Designing a nanobody against a YCII-related protein

An aspartate sits in the middle of an acidic loop on the target, a YCII-related protein from the PX clade, followed by another aspartate, a tyrosine and a methionine. That loop, with a neighbouring acidic loop, a helix and a short stretch of strand, formed the site for a nanobody that was mutated one residue at a time. Every structure and effect on binding described here is a computed estimate, presumably reasonable but never measured.

The target sequence, which may be one domain of the protein: MSEEKHLYAIHCLDDQSCGKADGEPRGGSAKRMGNYPAHKEYQAATANPEDPRFINKVSAGPLVDEVDDYMIGSFFLVAATREEAQKFVDNDPFKKEGVWSTISLERYVSVVGVKPHSGNL

The starting nanobody: QVQLVESGGGLVQAEGSLRLSCLVSGDVELILRLGWYRQAPGKQREFVARITSTNRIKYADSVRGRFTISKDNSKKTLYLQMGSLQPEDTAVYYCRLDSFIIYWGQGTQVTVSS

Folding the sequences together gives this model.
Amino acid sequence: MSEEKHLYAIHCLDDQSCGKADGEPRGGSAKRMGNYPAHKEYQAATANPEDPRFINKVSAGPLVDEVDDYMIGSFFLVAATREEAQKFVDNDPFKKEGVWSTISLERYVSVVGVKPHSGNL
Amino acid sequence: QVQLVESGGGLVQAEGSLRLSCLVSGDVELILRLGWYRQAPGKQREFVARITSTNRIKYADSVRGRFTISKDNSKKTLYLQMGSLQPEDTAVYYCRLDSFIIYWGQGTQVTVSS
């Protein structure tokens, strides 16, 4: 079970109490901006196949609002075991520093578009 | 590394026109908004115009109807077409890029003479 690879959708929403209250478009909340260097370093490390923290990110990017594209969260679609996907999100500086207030991790089954890696050959 | 380089500033007579350009160079992972700000001597930097990656445009009230913001994605260039210029438009104009962080250009001087 823990060794099987699947697609996992990881949906993270920012703590809204820190965000858009200032009214100035800055590409996200002050807390997100302050922690971005550490997050960027973590994302680079986990993207490197030679790093022990590597995870196959099929898709990743910020979630934005409809007002002026302010960043309100993060989304990841990863090809991994559930244990790997959970560890990936738990070790992100955005989780550790409370940039994200809500995180969900769910197994995703692709019907249209991206297909999981198949061992059925 | 990301750099913004403005050009097109200069001296122009009142009621004249000027077109500013901002070249975005370097590998930019994400562009959410591109915009123009200006700072007159002794004043705070103020918003002029911005355009989102989905082409939603906003102008400051003081320039609406006179200025037009646009971009050319193939040339990685942001433009500000300034018409009906007045002495009050005299300022250093700055290009701004909103990514995961905010980038600023070095600015270009616009001087409008009466």

Residues are numbered sequentially along each chain, not by an antibody scheme. In the starting model, the binder's R50 formed a salt bridge with that central aspartate, D68, while its R33 and R56 hydrogen-bonded to the backbone of the same loop. The binder's R96 paired with the target's E24 on the other loop. Its L32 rested against the target's D69 and M71, and its F100 and I101 against the helix residue Y36. Each design was made from, and compared with, the best so far, called the baseline.

With L32P, in CDR1, predicted affinity fell sharply. The leucine had covered the target's D69 and M71, and with proline the nanobody could not be placed reliably. Proline has less reach and restricts the backbone, so it may have both removed a hydrophobic contact and distorted the loop. Leucine stayed.

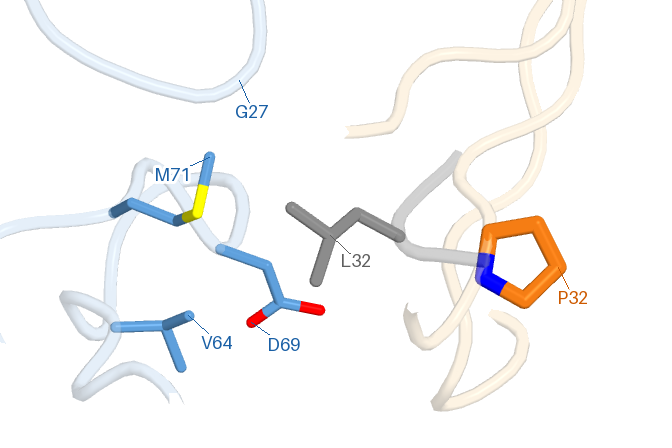
L32P laid onto the baseline's pose, with the old side chain in gray, the new one in orange and the target's G27, V64, D69 and M71 in blue. Here and below, any dashes link polar atoms that lie close in one sampled model; only those that persist from model to model count as bonds in the text.

S53G, in CDR2, raised predicted affinity and became the baseline. The serine had only grazed the target's D69, and the glycine made no lasting contact. The nanobody shifted, and its I102 left the target's R26. These contacts do not explain the gain, though glycine's flexibility may have let CDR2 settle more comfortably.

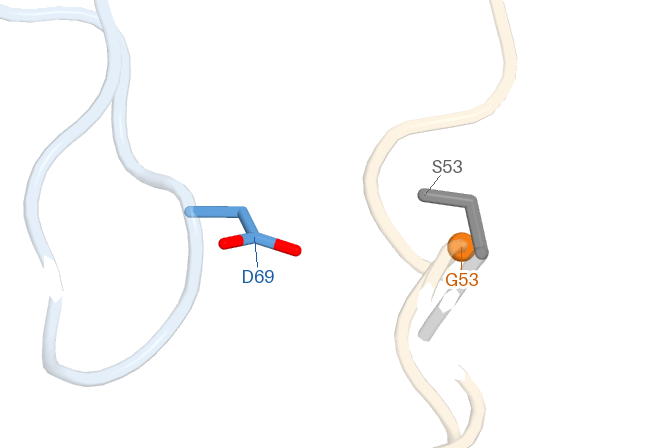
S53G beside the target's D69.

The CDR1 mutation E29I was expected to hurt, and was dropped. Glutamate had brushed the target's Y36, whereas isoleucine found no consistent partner, and the binder's R33 stopped packing against the target's Y70. A polar side chain may suit the neighbourhood of the Y36 hydroxyl better than a branched hydrocarbon.

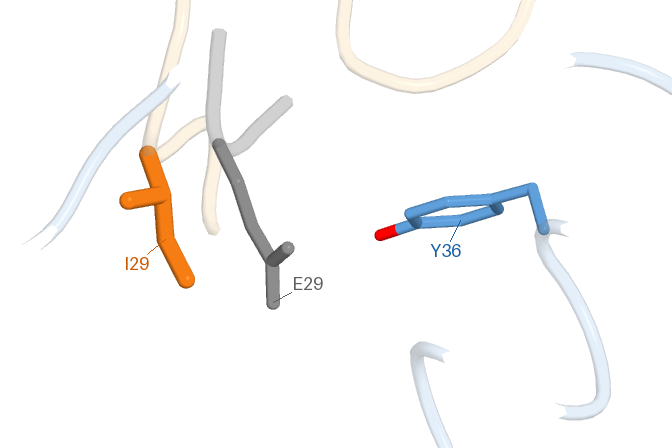
E29I with the target's Y36.

T52K, in CDR2, brought a large drop in predicted affinity. The small threonine had lightly touched the target's D68 and D69, and the lysine design had no dependable binding mode. A positive charge looks attractive beside aspartates, but there was probably too little room for so long a side chain.

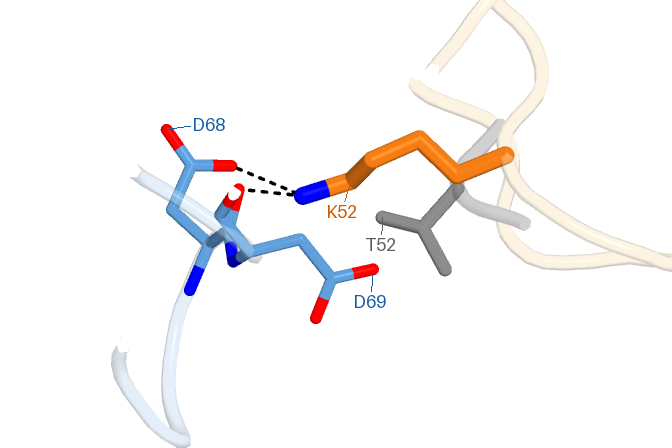
T52K next to the target's D68 and D69.

L32G was expected to hurt badly, so the baseline stood. The leucine lay against the target's M71, and without it the model could not settle on a complex. Glycine leaves nothing to cover the methionine, and it may also have loosened CDR1.

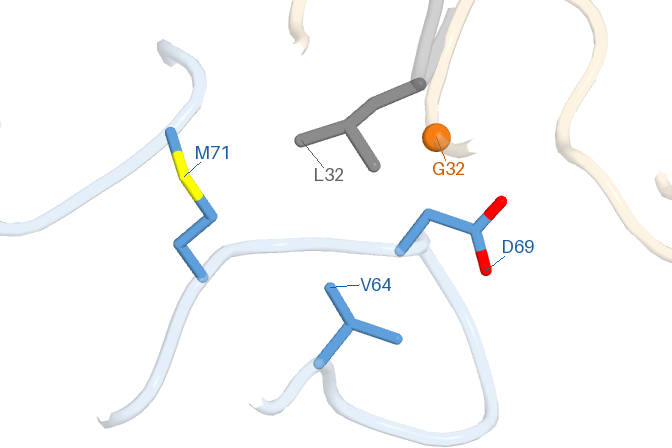
L32G with the target's V64, D69 and M71.

Predicted affinity rose with K58R, in CDR2, and the mutation was carried forward with S53G. The lysine had made no stable contact, but the arginine lay against the target's D68 and formed a salt bridge with it. Arginine's flat, broad guanidinium group is well shaped for a carboxylate, which plausibly accounts for the gain. The binder's R33 also closed in on D68, and its V24 and K76 reached the target's terminal L121.

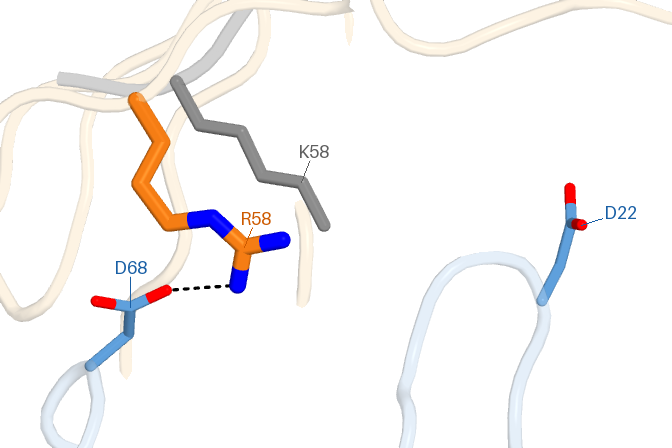
K58R with the target's D22 and D68.

R56K, also in CDR2, left predicted affinity about level and was not adopted. Arginine had hydrogen-bonded to the target's backbone at E66 and V67, and lysine kept only the bond to V67. On this baseline, another long, positive side chain was apparently an adequate substitute.

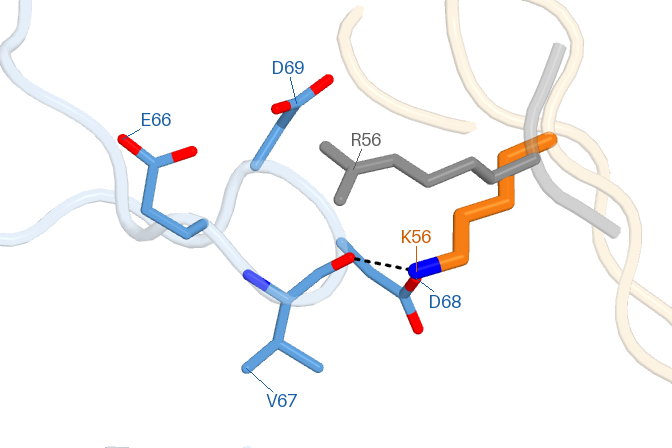
R56K along the target's E66, V67, D68 and D69.

T52V was expected to help, and it joined S53G and K58R in the baseline. Threonine had by now been resting on the target's D68, and valine lay against both D68 and D69. Valine is about the same size, with a methyl in place of the hydroxyl. Set beside the lysine result, this suggests that fit mattered more than charge here. The gain came even though the binder's R56 lost its backbone hydrogen bonds to the target's E66 and V67, as did its K76 to L121.

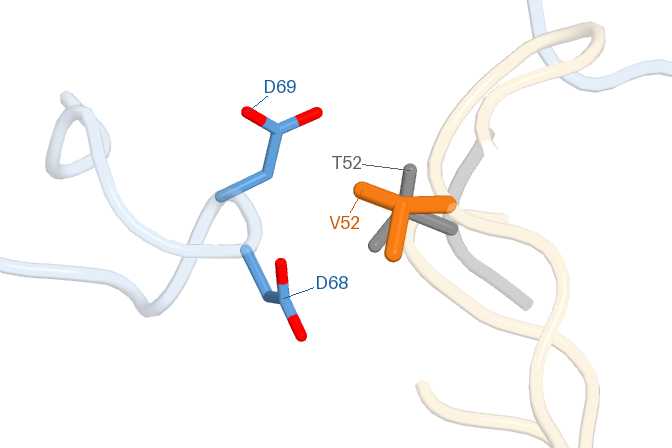
T52V beside the target's D68 and D69.

In CDR3, I101T lowered predicted affinity steeply. Isoleucine had leaned on the target's Y36, and the smaller, more polar threonine did not hold that contact. The binder's R96 also lost its hydrogen bond to the target's G23, and its I102 came off E24. Its R56 regained a bond to the target's V67 and its D98 moved away from the like-charged E24, but these did not compensate. Hydrophobic contact with Y36 seemed to help position the rest of CDR3.

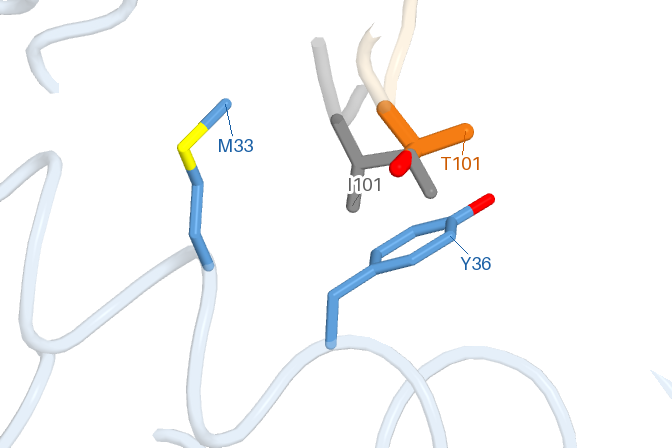
I101T with the target's M33 and Y36.

L32Y sent predicted affinity far below the baseline. Leucine's contact with the target's M71 gave way to a complex too uncertain to interpret. With proline, glycine and now a bulky aromatic all faring poorly, the position appeared to need a hydrophobic side chain of about leucine's size.

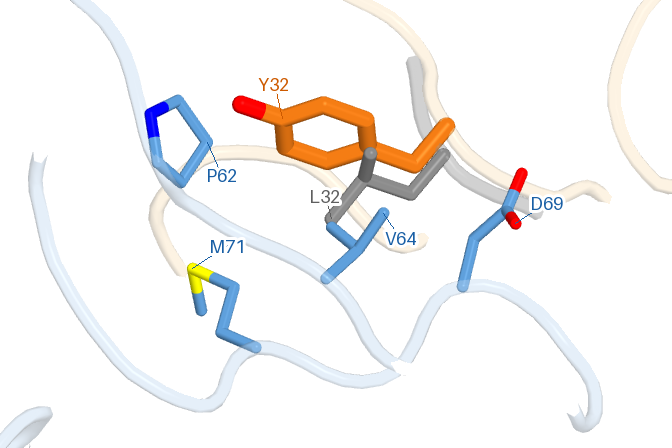
L32Y laid onto the baseline's pose, with the target's P62, V64, D69 and M71.

The CDR3 mutation R96K was expected to hurt greatly. Arginine had formed a salt bridge with the target's E24 while lying against G23 and hydrogen-bonding to its backbone. Lysine merely skimmed the target's D22, and the binder's I102 lost touch with E24. The charge was unchanged, so the likely cause was the loss of arginine's reach and its ability to engage a side chain and the backbone at once.

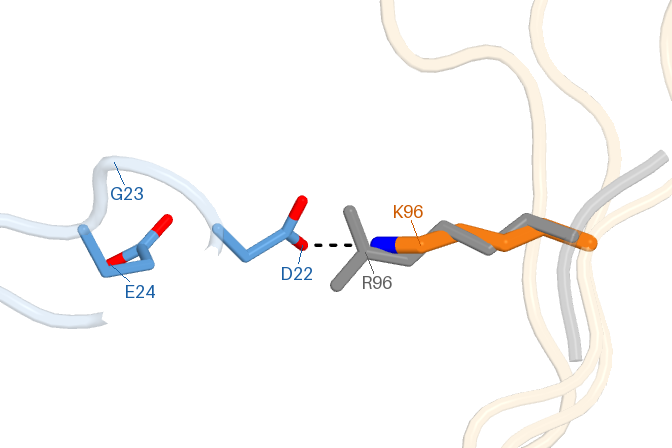
R96K near the target's D22, G23 and E24.

R58K, which restored the original lysine, cut predicted affinity heavily, and arginine was kept. Both residues formed a salt bridge with the target's D68, so that contact alone does not explain the gap. Elsewhere, the binder's I102 left the target's E24, and its R56 gained a backbone hydrogen bond to E66. The geometry of the arginine pairing may have mattered.

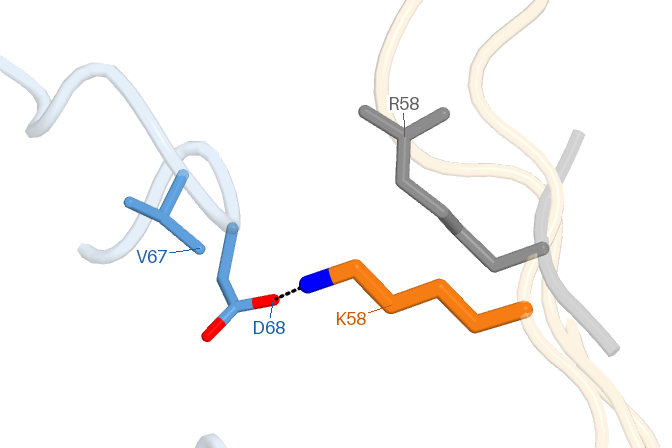
R58K with the target's V67 and D68.

For I31F, in CDR1, predicted affinity fell a long way. The isoleucine had no regular contact with the target, yet the phenylalanine design could not be docked with confidence. No lost contact at this position accounts for that. Perhaps the larger ring disturbed the loop that presents the binder's L32 and R33.

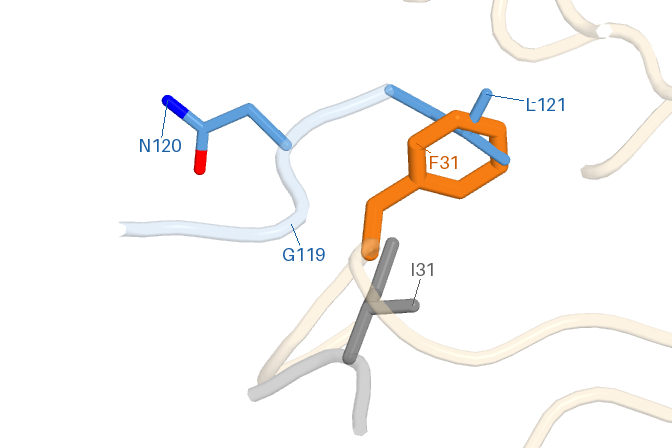
I31F laid onto the baseline's pose, with the target's G119, N120 and L121.

R56Q was expected to hurt severely. In this baseline the arginine formed a salt bridge with the target's D69, and with glutamine no convincing arrangement emerged. Glutamine can donate hydrogen bonds but is neutral. Since lysine had been tolerated, albeit on an earlier baseline, the missing charge was the likely problem.

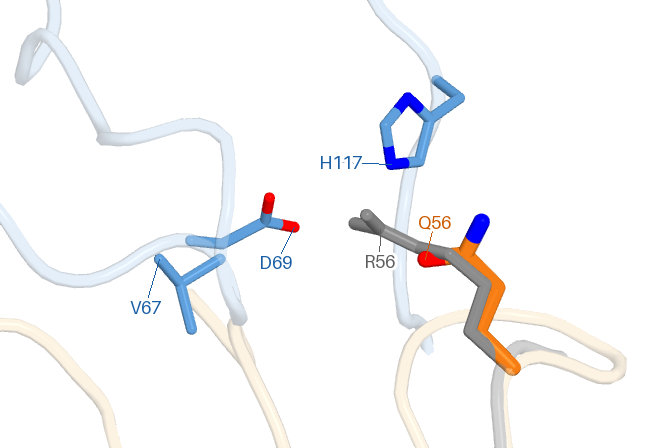
R56Q laid onto the baseline's pose, with the target's V67, D69 and H117.

With R56Y, predicted affinity also plunged. Tyrosine could not replace the salt bridge to the target's D69, and the nanobody's placement again became uncertain. This fitted a need for positive charge, although the ring's bulk may have contributed.

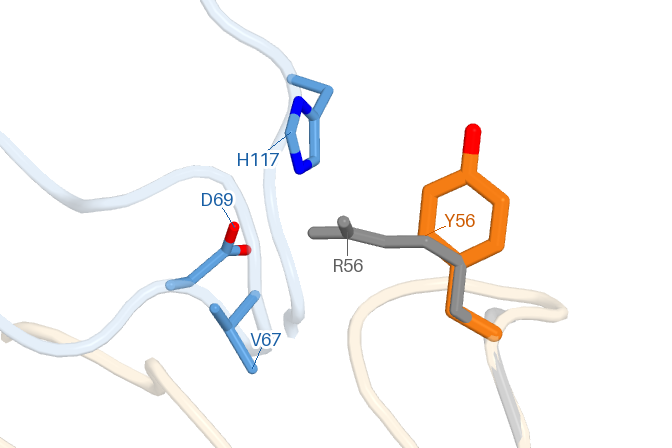
R56Y laid onto the baseline's pose, near the target's V67, D69 and H117.

E29K caused a large fall in predicted affinity. The glutamate by now hydrogen-bonded to the target's Y36, and reversing its charge left no trustworthy model of the complex. A charged lysine cannot accept that bond and may have been repelled by the target's nearby K40. Isoleucine, tried earlier, cannot accept one either.

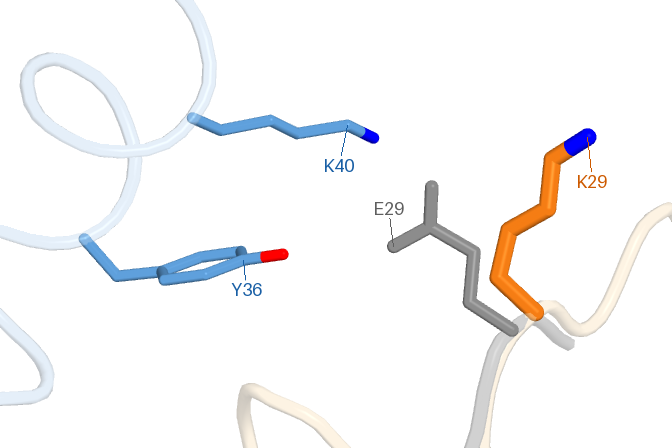
E29K laid onto the baseline's pose, with the target's Y36 and K40.

The best design overall was T52V+S53G+K58R, with all its mutations in CDR2. Its predicted affinity was far above that of the starting nanobody, and its interface was modelled with confidence.

Its sequence: QVQLVESGGGLVQAEGSLRLSCLVSGDVELILRLGWYRQAPGKQREFVARIVGTNRIRYADSVRGRFTISKDNSKKTLYLQMGSLQPEDTAVYYCRLDSFIIYWGQGTQVTVSS

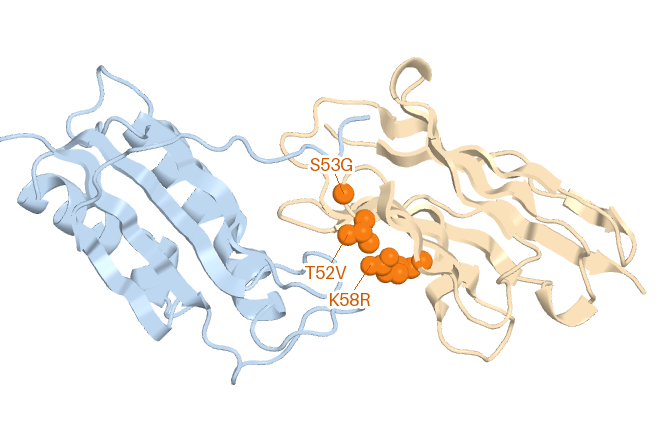
The whole final complex, with the target in pale blue, the binder in pale orange and the side chains changed by T52V+S53G+K58R as orange spheres.

Against this target, the predictions favor positive side chains placed precisely around the acidic loops. The binder's R50 and R58 paired with the target's D68, R56 with D69, and R96 with E24, while R33 held the backbone of D68 and D69. Arginine was clearly preferred to lysine at binder positions 58 and 96, whereas position 56 seemed mainly to need the charge. Close to the aspartates, compact residues did best: valine at 52 and glycine at 53.

The predictions also favor hydrophobic contact beside those charges, with the binder's L32 on the target's M71 and its I101 on Y36, plus a hydrogen-bond acceptor for Y36 at binder position 29. The binder's L30, F100 and I102 extended this patch over the target's P62, Y36 and M33, though like R33 and R50 they were never varied. The changes to avoid in the binder are a much smaller, bulkier or backbone-restricting residue at 32, an aromatic ring at 31, a long side chain at 52, a neutral one at 56, a small polar one at 101, and a hydrophobic or positive one at 29.